# Editing a nanobody against a JAB domain protein

Target, a JAB domain-containing protein from a Candidatus Lokiarchaeota archaeon: MKVEKDIILVLPEKIVAELKECNRNAAPTEACGLVFGDIKKIETAKDDVQIHYIGKQFYCLKSNIESYGSFALIEDSDKYFEIHQDAVYNRQLRMISIFHSHPVPPYPSSIDIGNMRYLDEDIGKKRNPFKNQIWTIMDMSTEEINGFIYYNKELLQVDLQIKNK

Starting nanobody (VHH): QVQLQESGGGLVQAGGSLRLSCAASGSISGIYPTGWYRQAPGKQRELLASISTFGYTNYADSVKDRFTISRDNAKNTVYLQINSLKPEDTAVYYCNSLIYDEGGFLQRYWGQGTQVTVSS

The site spans helical residues around target I74–V88 and N115–L119, plus loops around target F71 and D122–F130. Numbering is sequential along each chain, with no antibody scheme. All structures are computed, and every verdict on binding is a prediction from a modeled interface. Each round edits the incumbent, the best design so far, beginning with a nanobody that the model cannot place reliably.

## Positions across the CDRs

Round 1. L106S, in CDR3, is a predicted loss for binding. It swaps a hydrophobic side chain for a small polar one, but neither design docks convincingly, so contacts cannot explain the result.

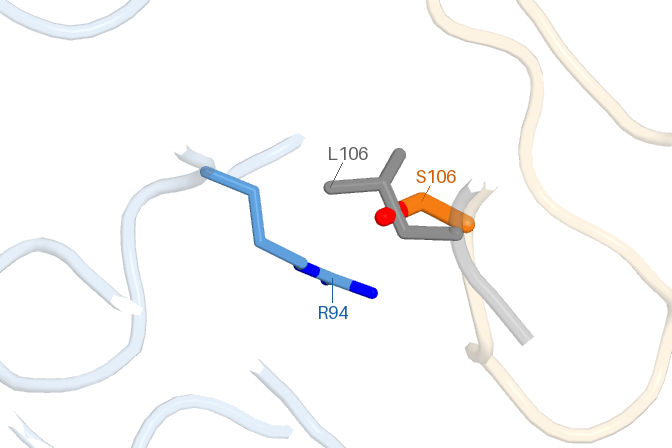
L106S near target R94, with the old binder laid onto the new pose; in close-ups the old side chain is gray, the new one orange and the target blue. Here and below, any dashes link polar atoms that lie close in one sampled model; the text counts only contacts that most of the models share.

Round 2. The P33F variant's predicted affinity rises above the incumbent's, and it takes over. A credible pose appears, with binder F33 in CDR1 resting against target S77. The ring may add useful surface, or removing proline may free the loop.

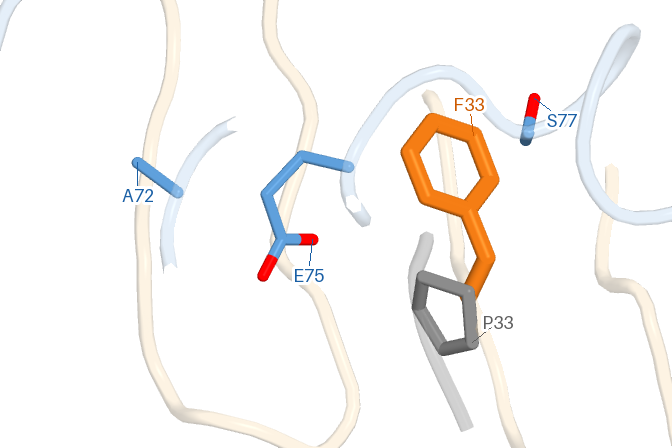
P33F with target A72, E75 and S77.

Round 3. By the model's reckoning, F33S/T53I/F54L is a stronger binder, and it is carried forward. In CDR2, threonine 53 met only target F130, while isoleucine also reaches L119 and I123, a good match for its hydrocarbon side chain. Leucine 54 keeps target L119 and adds N115, giving up F71, I74 and F130. Serine 33 only grazes target S77. No single edit can be credited.

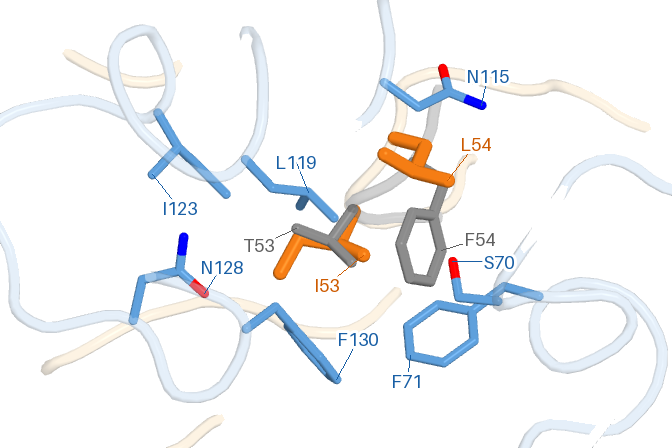
F54L and T53I with target F71, N115, L119, I123 and F130.

## CDR3 and the surface around target Y80

Round 4. L98I/Y100F/Q107N brings a predicted loss of affinity. Binder positions 98 and 107 keep their contacts around target F81. Binder Y100 hydrogen-bonds to target Y80 and lies against Y80, H84 and P129, whereas phenylalanine loses the bond and settles on P129 and F130. The missing hydroxyl is a plausible cause.

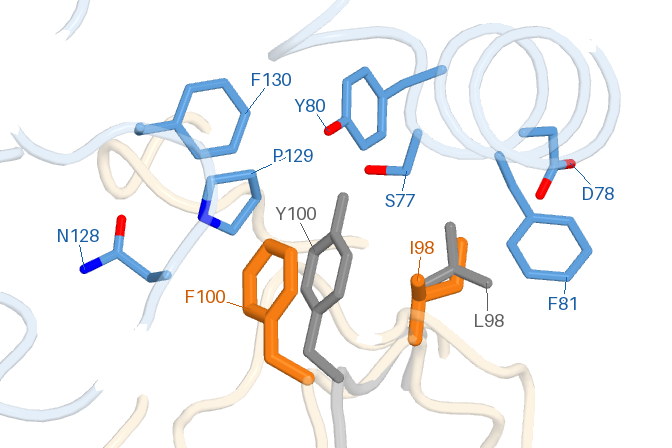
Y100F and L98I with target S77, Y80, F81, P129 and F130.

Round 5. Y32S/Y100K is a large predicted loss for binding. The variant has no reliable placement. Binder Y32 had covered target L73, Y80 and F130, and Y100 had also met Y80. A small serine and a charged lysine are probably poor substitutes for rings on this largely nonpolar surface.

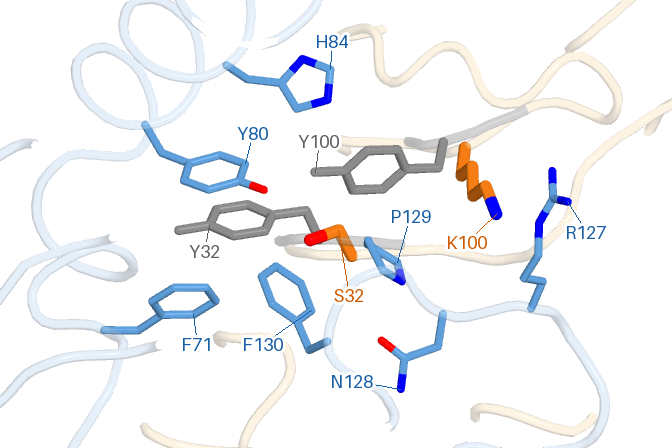
Y100K and Y32S with target Y80, H84, P129 and F130, the variant laid onto the earlier design's pose.

Round 6. The Y100L/G103D/F105L variant's predicted affinity sinks below the incumbent's. Leucine 100 cannot hydrogen-bond to target Y80 and only brushes H84. Position 105 leaves target Y89, aspartate 103 finds no stable partner, and binder E102 loses its backbone hydrogen bond to target R127. CDR3 appears to loosen as a whole.

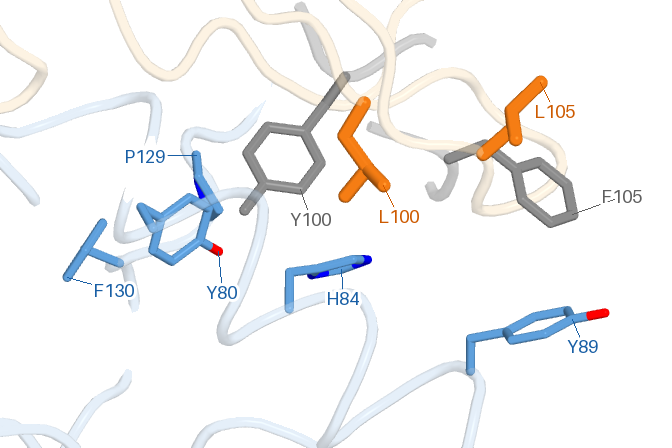
Y100L and F105L with target Y80, H84, Y89 and P129.

## CDR2 and the flanks of CDR3

Round 7. By the model's reckoning, Y56R/G104L binds more strongly, and it becomes the incumbent. Binder Y56 lay against target Y68 and hydrogen-bonded to N115; arginine instead forms a salt bridge with the acidic E75. Leucine 104 lies along target R127 and P129, where glycine made only glancing contacts. Binder Y32, S33 and S52 gain hydrogen bonds to the target's I74 backbone, S77 and E75, respectively. Charge pairing and added nonpolar surface could both contribute.

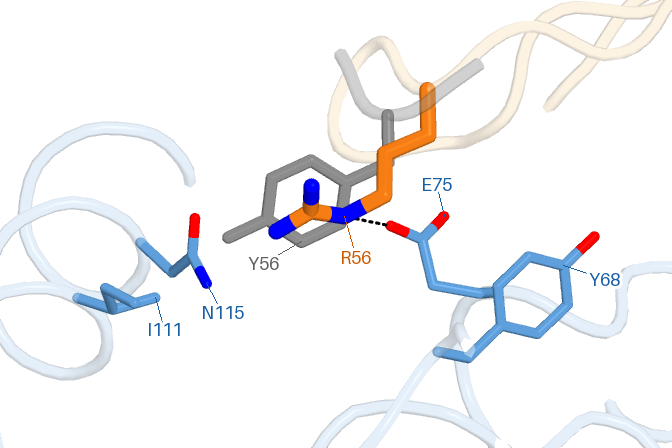
Y56R with target Y68, E75 and N115.

Round 8. L54I/L106G gives a steep drop in predicted affinity. No dependable pose remains. In the incumbent, binder L54 nestles among target F71, I74, E75, N115, Y118 and L119, and binder L106 covers target Y80, F81 and H84. Isoleucine branches closer to the backbone and may fit badly, while glycine removes a side chain altogether. Either could be responsible.

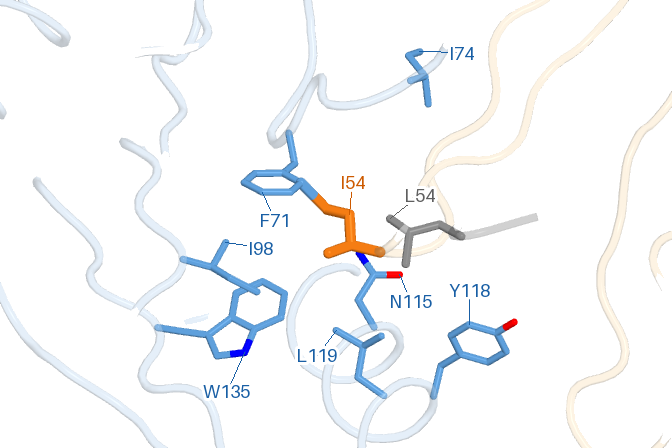
L54I with target F71, I74, N115, Y118 and L119.

Round 9. S33P/I53T/L54F is a large predicted loss for binding. Restoring these starting residues leaves the model unable to place the nanobody. Gone are the hydrogen bond from binder S33 to target S77 and the nonpolar contacts of binder I53 and L54. Threonine 53 and phenylalanine 54 allowed a pose in round 2, which casts some suspicion on the proline.

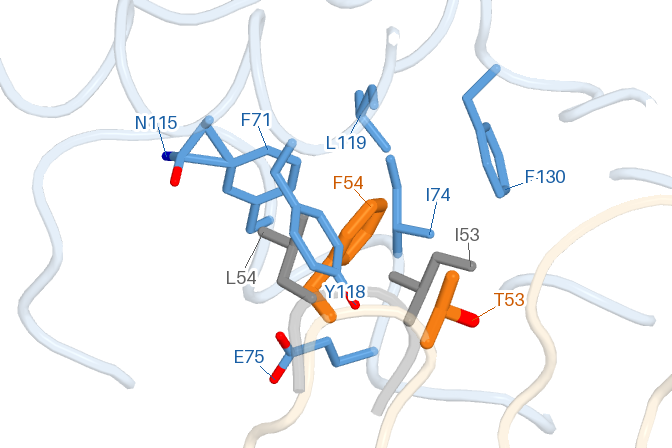
L54F and I53T with target F71, I74, Y118, L119 and F130.

Round 10. The F105L variant's predicted affinity stays about level, and the incumbent stands. Binder F105 rests on target V88 and Y89, while leucine only skims them and H84. This contact seems peripheral, suggesting that the other edits mattered more in round 6.

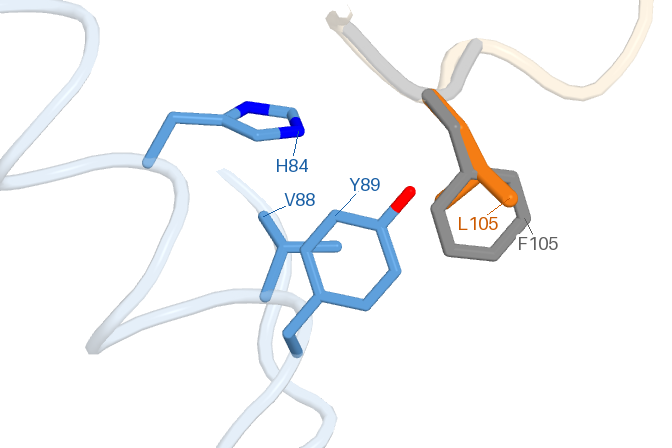
F105L with target H84, V88 and Y89.

Round 11. By the model's reckoning, L54G/L104G is a far weaker binder. Glycine 54 makes a backbone hydrogen bond to target Y118 but leaves the leucine's pocket empty. Glycine 104 gives up target R127 and P129, and binder framework residue N73 loses its hydrogen bond to the target's D122 backbone. The new bond apparently cannot repay so much lost packing.

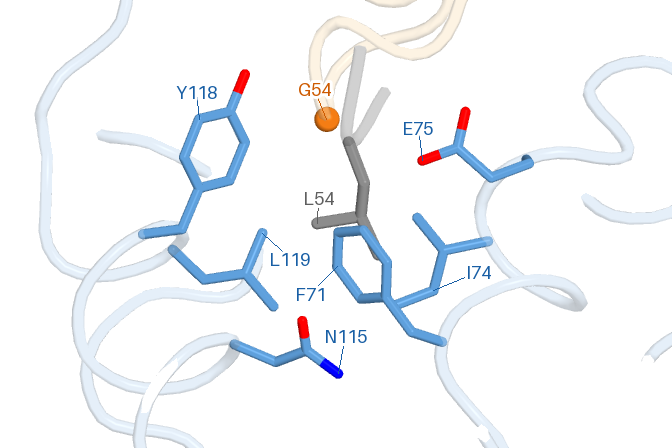
L54G with target F71, I74, Y118 and L119.

Round 12. R56K/Y100L brings a large predicted loss of affinity. Lysine 56 keeps the positive charge and still meets target E75, but without the salt bridge. Leucine 100 again lacks the hydrogen bond to target Y80, and binder E102 and L104 lose their hold on target R127. The damage may come from both sides of the interface.

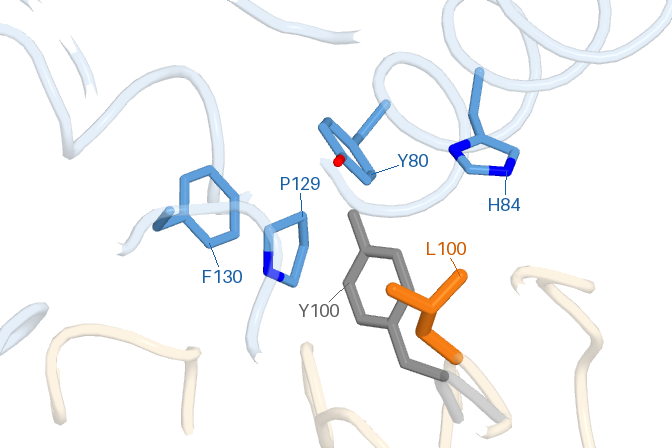
Y100L with target Y80, H84, P129 and F130.

## CDR1 and the neighboring pockets

Round 13. S29E/L54S/Y100I is a predicted loss for binding. Glutamate 29 preserves serine's hydrogen bond to the target's R127 backbone. Serine 54 hydrogen-bonds to target E75 and stays against F71 and Y118, but abandons I74, N115 and L119. Isoleucine 100 keeps target P129 without bonding to Y80. The changes at 54 and 100 are the likelier causes.

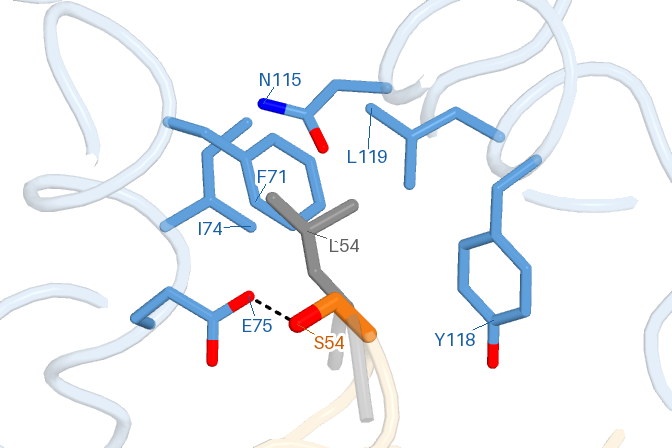
L54S with target F71, I74, E75, Y118 and L119.

Round 14. The G30V/Y32F/S33F variant's predicted affinity rises above the incumbent's, and it is kept. Valine 30 sits against target I123 and P129, where glycine only brushed I123. Phenylalanine 32 trades a hydrogen bond to the target's I74 backbone for packing against that residue, retaining S77, Y80 and F130. Phenylalanine 33 makes a similar trade at target S77, and binder I53 gains a backbone hydrogen bond to target Y118. Together, the edits suggest that nonpolar coverage here outweighs the lost bonds.

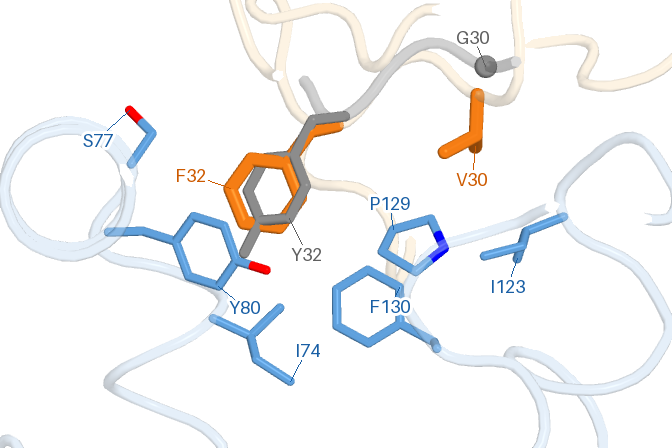
Y32F and G30V with target I74, S77, Y80, I123, P129 and F130.

Round 15. By the model's reckoning, Y100W is a weaker binder. Tryptophan still lies against target Y80 and P129 and adds F130, but loses H84 and the hydrogen bond to Y80. This lone edit is the clearest evidence for tyrosine, whose hydroxyl may be what every tested replacement is missing.

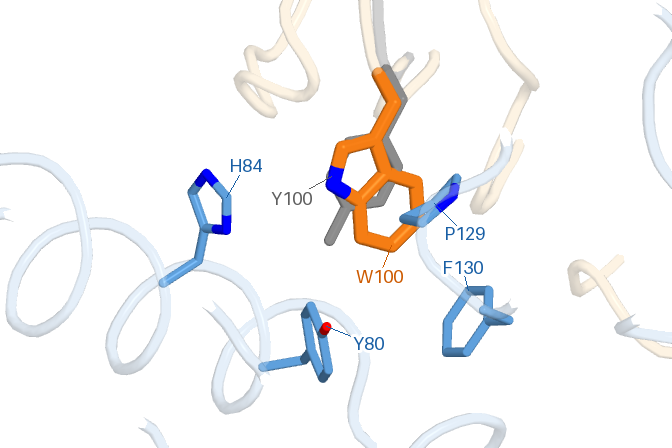
Y100W with target Y80, H84, P129 and F130.

Round 16. V30G/I53L/L54P gives a steep drop in predicted affinity. Leucine 53 reproduces isoleucine's contacts, so it is the least likely cause. Glycine 30 lets go of target I123 and P129. Proline 54 keeps only target F71, losing I74, N115, Y118 and L119, and may also constrain CDR2.

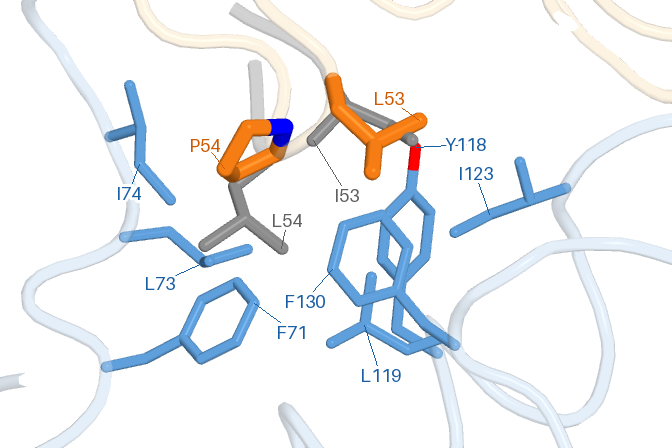
L54P and I53L with target F71, I74, Y118, L119, I123 and F130.

## What the target wants

The best design comes from round 14 and carries G30V/Y32F/P33F/T53I/F54L/Y56R/G104L. It has a confidently modeled interface and is predicted to bind far better than the start.

Final nanobody: QVQLQESGGGLVQAGGSLRLSCAASGSISVIFFTGWYRQAPGKQRELLASISILGRTNYADSVKDRFTISRDNAKNTVYLQINSLKPEDTAVYYCNSLIYDEGLFLQRYWGQGTQVTVSS

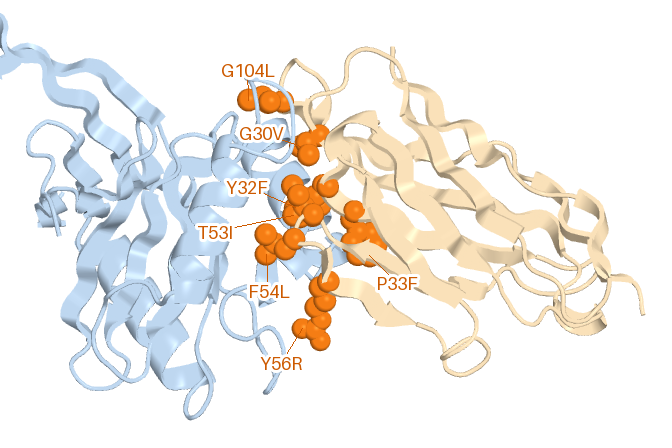
The final complex, with the target pale blue, the binder pale orange and side chains that differ from the start as orange spheres.

The predictions favor broad nonpolar coverage with well-placed polar contacts. In CDR2, that means leucine at binder 54 among target F71, I74, Y118 and L119, and an aliphatic side chain at 53 against target L119, I123 and F130. Arginine is favored at 56 beside target E75, although its salt bridge is absent from the final model. In CDR1, valine at 30 and phenylalanines at 32 and 33 cover the surface from target S77 to P129.

In CDR3, the predictions favor tyrosine at 100, hydrogen-bonded to target Y80, and leucines at 104, against target R127–P129, and 106, against Y80, F81 and H84. Binder E102 and R108 form salt bridges with target K125 and D78, though neither is tested. Position 105 tolerates leucine as well as phenylalanine.

The predictions argue against replacing binder Y100 or L54, shrinking 30, 104 or 106, and placing proline at 33. Most of these preferences rest on combined edits, with only P33F, Y100W, F105L and L106S tested alone.